Substitutions in a minibinder against an anti-sigma factor antagonist

The target is an anti-sigma factor antagonist, with the sequence: MDLSVSSTEQGAVTVVHVAGEIDVYTAPLLREVLDKQVAAGRTSLVVDLEKVTFMDSTGLGVLVGRLKLVRGQNGALRIVSAQERILKVFKITGLDKVFHIYPTVDEAVEASDSNSV

The starting design is a minibinder of 93 residues: GLVAVVRINGKEFRVPAEEAAEAFEDYLEAAEEAEDERLKEIYGKAAAFLPLAVEFKEEGDEDYEELVEELLEALFGDDEELEVDSVEIYEED

This is the structural model for those sequences.
Amino acid sequence: MDLSVSSTEQGAVTVVHVAGEIDVYTAPLLREVLDKQVAAGRTSLVVDLEKVTFMDSTGLGVLVGRLKLVRGQNGALRIVSAQERILKVFKITGLDKVFHIYPTVDEAVEASDSNSV
Amino acid sequence: GLVAVVRINGKEFRVPAEEAAEAFEDYLEAAEEAEDERLKEIYGKAAAFLPLAVEFKEEGDEDYEELVEELLEALFGDDEELEVDSVEIYEED
């Protein structure tokens, strides 16, 4: 029902912090923030889901679509989550084979630094 | 509204756009409860594919077909025992 999305920059990597519930009513906000980063030329993204309490197919769709978008611009989109429920969604759907998922923002940023353009 | 239908290993899955969120949760639950590893994979992949395909089509993105194709490859491309028999996305009155 409520979603908070903010971003910070750590070197060449933009970390998008997400908190709350991602559903049909809130996913457009996440999409807008990610699209804004890409439009500004920031295509090395880390999406931090540690404070996300719920995510359905609309949230997954935003993430998949934005992953394709940044890959087309030689970028990357990495996921941060250590929550068992969120990780289970990725594992059951098979999307854990599509995304690189890290337990912490620091680890995701470290991985991004080796691949930044 | 839009309806996505996929047939995997002879089993048909159908999701109208307005029911996509509910269908997603139903397929996830079915995958968790399945004792057969094959059924678990089929339900889990259906949970991802069908609602996402509907959402991509509704966005009207020029890259819709490419997104769906990449999703199909990512979810089903490495598994020789999972056969996608058909995929249809269409408007229903």

All structures and binding effects described here are computed rather than measured, and may be mistaken.

1. The first design carries E25V, replacing a helix 1 glutamate that grazes target Phe54. Predicted affinity is lower than for the starting design, which remains the reference, the best design so far and the basis for the next. The variant cannot be placed reliably on the target, and the faint original contact does not explain the loss.

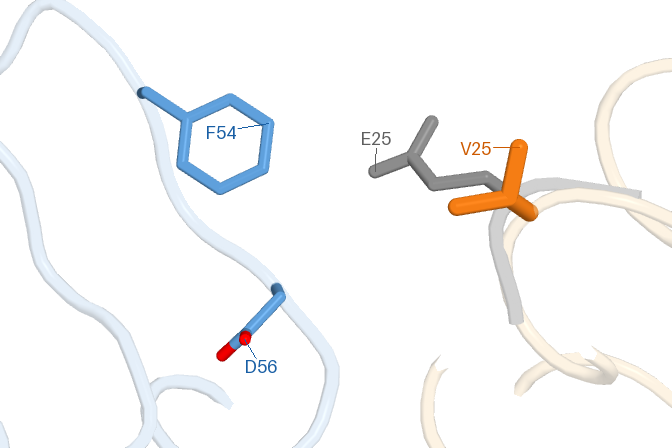
E25V beside target Phe54 and Asp56, with the old side chain in gray, the new one in orange and target residues in blue. Throughout, dashed lines are the polar contacts of just the one model drawn; the discussion ignores those that don't recur across predictions.

2. A48V enlarges a helix 2 alanine that rests against target Thr93 and Leu95. The substitution is computed to be unfavorable, and no dependable model of the complex results. The site may have room for a methyl group but not for a branched side chain.

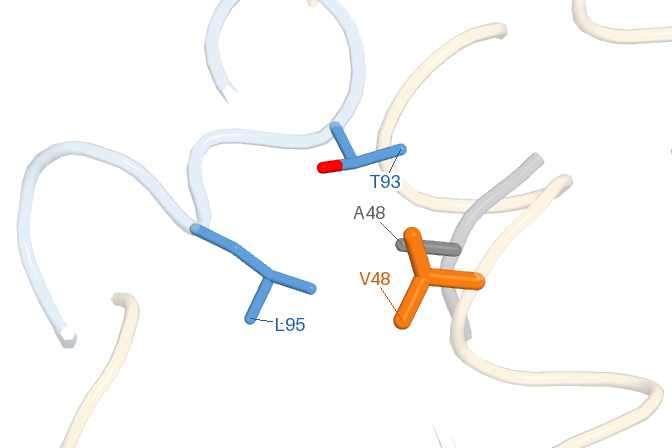
A48V with target Thr93 and Leu95.

3. P51V replaces a helix 2 proline in light contact with target Ser57, and D61M a loop aspartate that just reaches target Arg31. Together they are predicted to boost binding greatly, and this design becomes the reference. Val51 packs against target Ser57, while Met61 brushes target Gly65 and Arg66. Binder Phe24 and Ala31 gain packing with target Thr93 and Ile92, respectively, and binder Glu55 hydrogen-bonds to the backbone of target Thr58, although binder Glu32 and Glu66 lose some packing. Removing proline may let helix 2 seat better, but neither substitution can be credited alone.

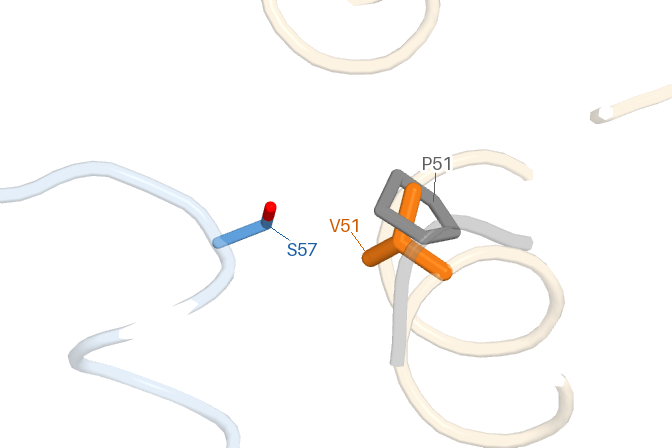
P51V with target Ser57.

4. V51I adds one carbon to the valine lying against target Ser57. The design ranks worse than the reference. Ile51 keeps that contact, but binder Leu52 trades target Leu60 for Val64, and binder Glu55 loses its packing with target Thr58. The extra bulk probably nudges helix 2 out of position.

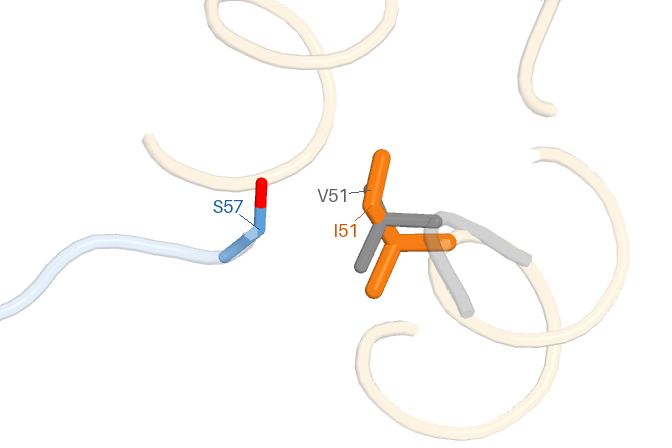
V51I with target Ser57.

5. E32R and E55R reverse two charges. Glu32, in helix 1, forms a salt bridge with target Lys88, while Glu55, in helix 2, hydrogen-bonds to target Ser57 and the backbone of Thr58. The pair comes out behind in the prediction. Arg55 still hydrogen-bonds to both of these residues, but Arg32 only skims target Ile92, and binder Leu52 leaves target Leu60. Losing the salt bridge is a plausible cost, though the two effects cannot be separated.

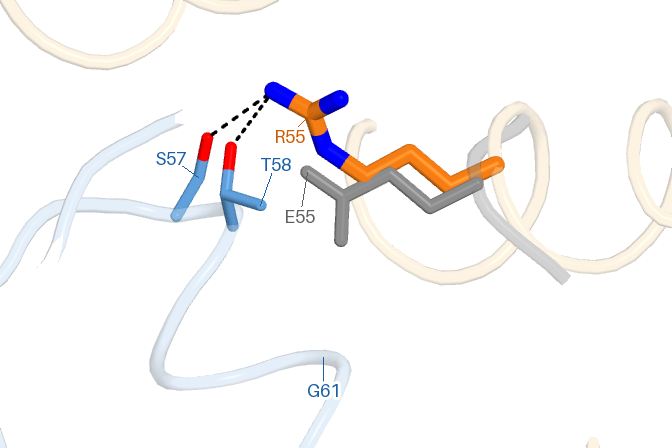
E55R with target Ser57, Thr58 and Gly61.

6. F24Y and A31L both enlarge helix 1 residues: Phe24 lies against target Ser57, Leu60 and Thr93, and Ala31 against target Ile92. Predicted affinity is far lower. With the bound arrangement uncertain, no new contacts can be assigned. A buried tyrosine hydroxyl, crowding by leucine, or both could be responsible.

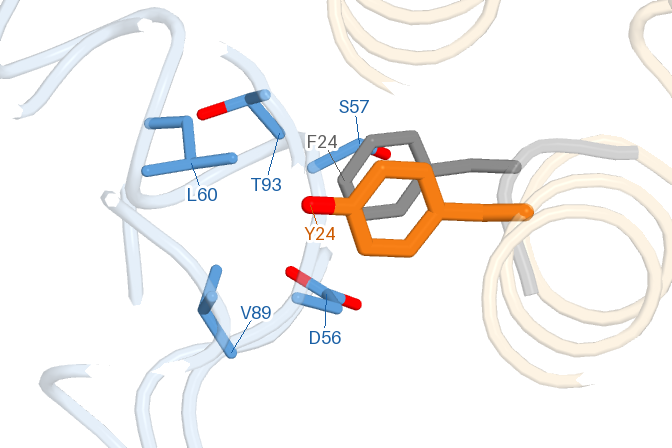
F24Y with target Asp56, Ser57, Leu60, Val89 and Thr93.

7. L52A shortens a helix 2 leucine that contacts target Leu60, while D85E lengthens a strand 3 aspartate with no consistent partner on the target. This design ranks far worse and has no well-defined binding mode. Lost hydrophobic packing at position 52 seems the likelier cause, although an effect of D85E is not excluded.

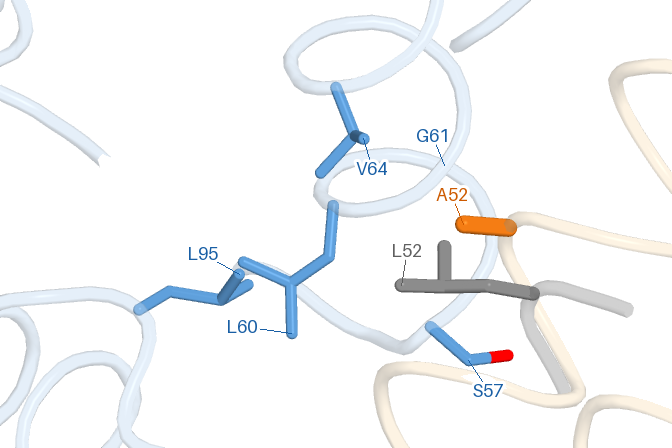
L52A with target Ser57, Leu60, Gly61, Val64 and Leu95.

8. F24H changes only the phenylalanine that meets target Ser57, Leu60 and Thr93. It is predicted to diminish binding sharply, and the complex can no longer be modelled with confidence. Histidine is smaller and more polar than phenylalanine. Both it and the earlier tyrosine introduce polar atoms, which suggests that the site prefers a wholly nonpolar ring.

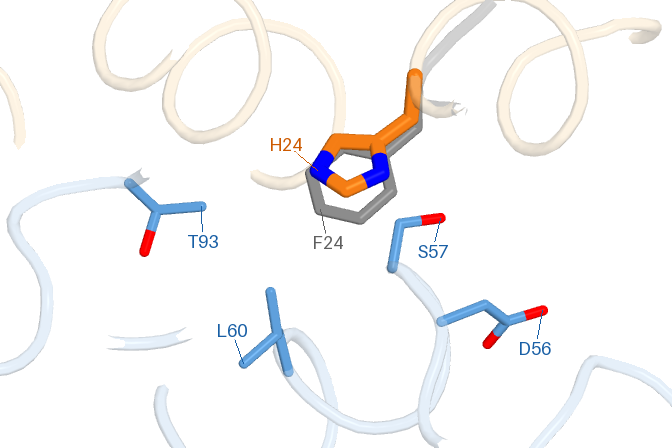
F24H, laid onto the earlier design's pose, with target Asp56, Ser57, Leu60 and Thr93.

9. E66Y replaces a helix 3 glutamate that forms a salt bridge with target Lys68. The prediction puts the design behind the reference. Tyr66 makes only glancing contact with the lysine, which probably fails to make up for the lost charge pair.

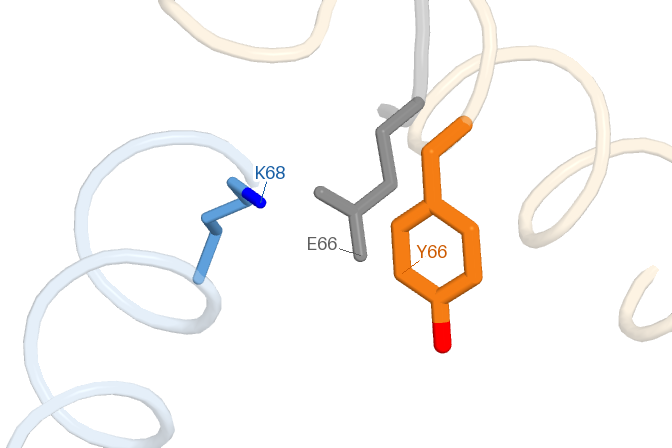
E66Y with target Lys68.

10. L71F puts an aromatic ring in helix 3, where leucine makes marginal contact with target Leu95. The change is computed to be strongly unfavorable and leaves the binder's placement unresolved. So slight a contact explains little, though the larger ring might disturb the binder's own packing.

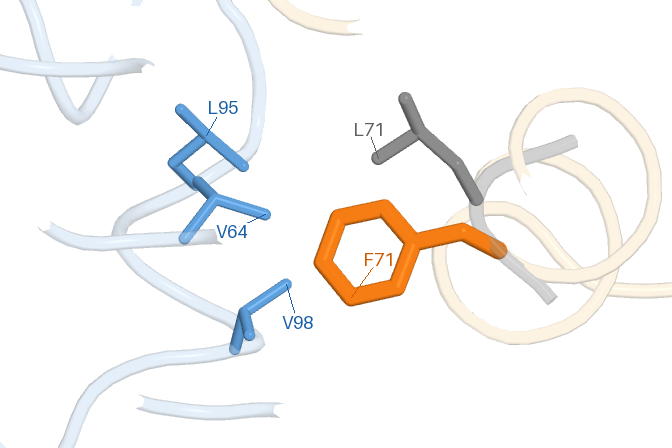
L71F with target Val64, Leu95 and Val98.

11. G44W and L52W bring two tryptophans into helix 2, where Gly44 lightly touches target Ile92 and Thr93, and Leu52 sits against target Leu60. Predicted affinity is much lower, and no credible complex emerges. Either ring could be too bulky. Taken with the L52A design, this is consistent with a need for medium size at position 52, but neither design isolates that position.

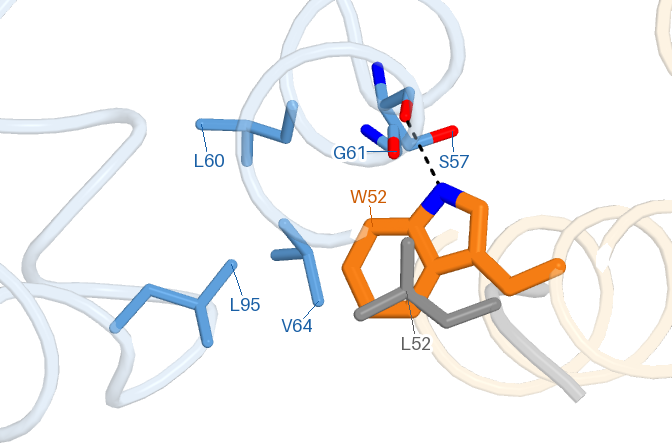
L52W with target Ser57, Leu60, Gly61, Val64 and Leu95.

12. L67N exchanges a helix 3 leucine lying against target Lys68 for a polar residue. The design comes out ahead in the prediction and becomes the reference. Asn67 retains the packing and adds a backbone-mediated hydrogen bond with Lys68. Binder Leu52 and Phe56 gain packing with target Val64 and Lys68, respectively. These gains apparently outweigh the loss of binder Glu66's salt bridge and of binder Glu55's packing with target Ser57.

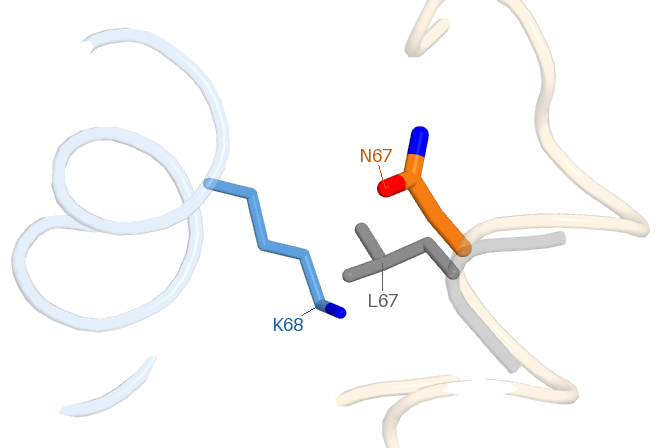
L67N with target Lys68.

13. K45Y replaces a helix 2 lysine that rests against target Gly94. It ranks far worse than the new reference. Tyr45 contacts target Thr93 and hydrogen-bonds to target Lys97, and binder Glu55 gains a salt bridge with target Arg31, but binder Asn67 loses its hydrogen bond with target Lys68. The contacts, mostly gains, do not readily explain so large a decline.

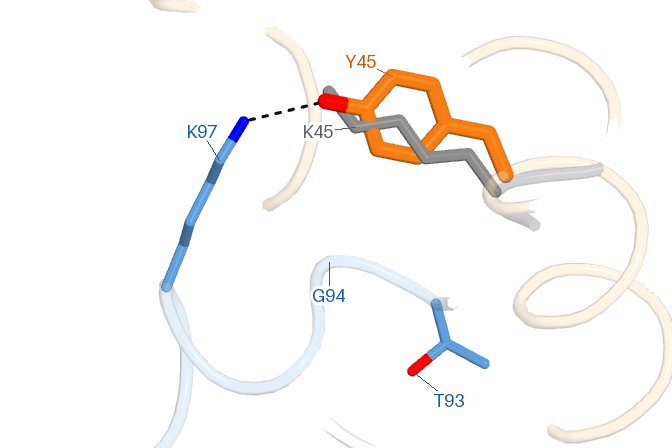
K45Y with target Thr93, Gly94 and Lys97.

14. A21N places an amide in helix 1, where alanine only just reaches target Ser57. Predicted affinity is higher, and the substitution joins the reference. Asn21 packs against target Asp56 and hydrogen-bonds to Asp56 and Ser57, including the serine's backbone. Its amide, both a donor and an acceptor, likely satisfies polar groups that a methyl cannot.

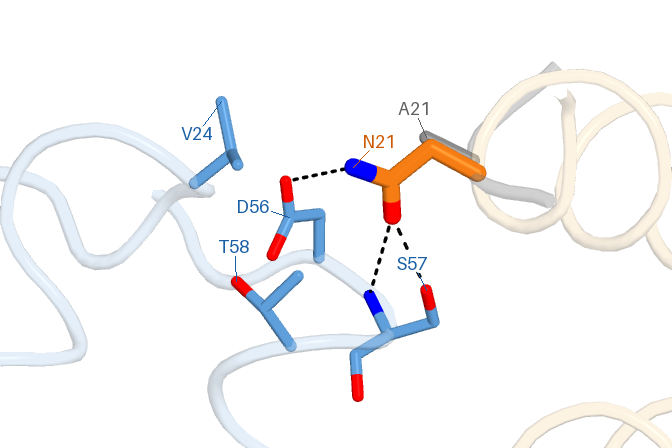
A21N with target Val24, Asp56, Ser57 and Thr58.

15. A20R alters a helix 1 alanine without lasting target contact, and E55N shortens and neutralizes the glutamate that hydrogen-bonds to target Ser57. The combination is predicted to diminish binding greatly. Both new residues merely graze Ser57, with Asn55 also near target Gly61. Binder Asn21 loses its packing with target Asp56 and its bond to the Ser57 backbone, and binder Phe56 leaves target Gly65. Either substitution may have unsettled the polar network around the serine.

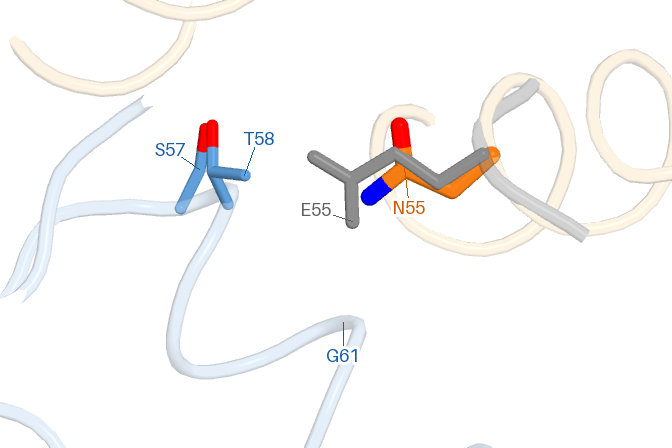
E55N with target Ser57, Thr58 and Gly61.

16. K45Y is now made in the reference containing Asn21, where binder Lys45 lies near the like charge of target Lys97. It is computed to be highly unfavorable and is not retained. Tyr45 scarcely reaches target Thr93. Binder Val51 and Leu75 gain packing, but binder Glu55 loses its hydrogen bond to target Ser57, and binder Ala31 and Phe56 part from target Ile92 and Val64, respectively. In both backgrounds tyrosine alters distant contacts, so it may shift the whole binder at a cost exceeding any relief of repulsion.

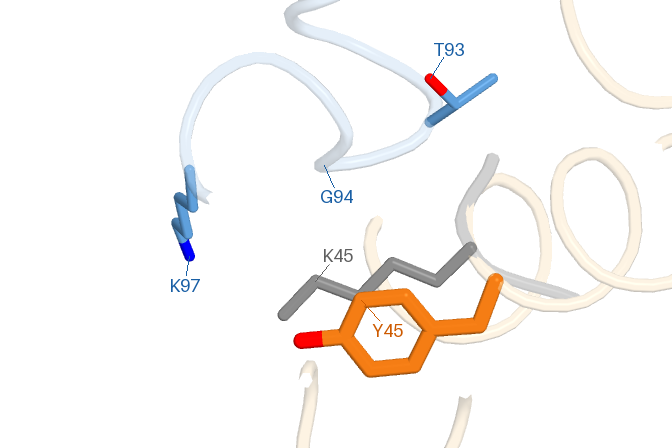
K45Y in the design containing Asn21, with target Thr93, Gly94 and Lys97.

The best design overall is design 14, which carries P51V, D61M, L67N and A21N. It ranks far better than the starting design, and its interface is predicted with confidence. Its sequence is: GLVAVVRINGKEFRVPAEEANEAFEDYLEAAEEAEDERLKEIYGKAAAFLVLAVEFKEEGMEDYEENVEELLEALFGDDEELEVDSVEIYEED

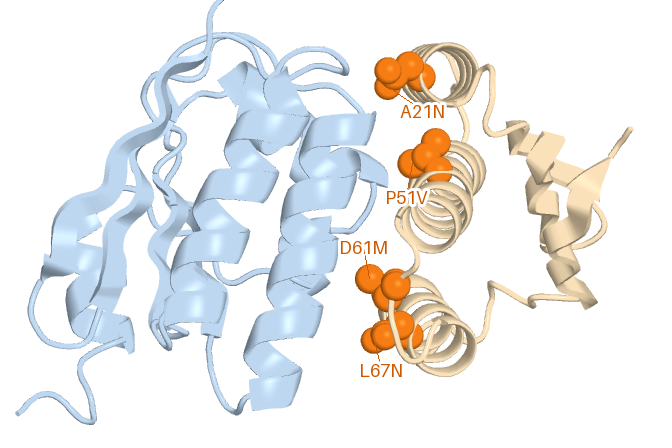
The final complex, with the target in pale blue, the binder in pale orange and side chains that differ from the start as orange spheres.

The predictions favor a binder that covers target Leu60, Val64, Ile92, Thr93 and Leu95 with closely fitted nonpolar side chains. Here these are Phe24, Leu28 and Ala31 from helix 1, and Ala48, Leu52 and Phe56 from helix 2. Single substitutions favor phenylalanine over histidine at binder position 24, alanine over valine at 48, valine over isoleucine at 51, and leucine over phenylalanine at 71.

Around this patch, the predictions favor specific polar partners: binder Asn21 for target Asp56 and Ser57, binder Glu55 for target Ser57, and binder Asn67 for target Lys68. Acidic side chains meet the target's basic residues, with binder Glu32 paired to Lys88, Glu59 to Arg31 and Arg66, and Glu70 to Lys68. The same predictions argue against extra bulk in the nonpolar patch, polar rings at binder position 24, and tyrosine at 45 or 66. Less directly, since the evidence comes from paired substitutions, they also disfavor resizing binder Leu52 or replacing binder Glu32 and Glu55.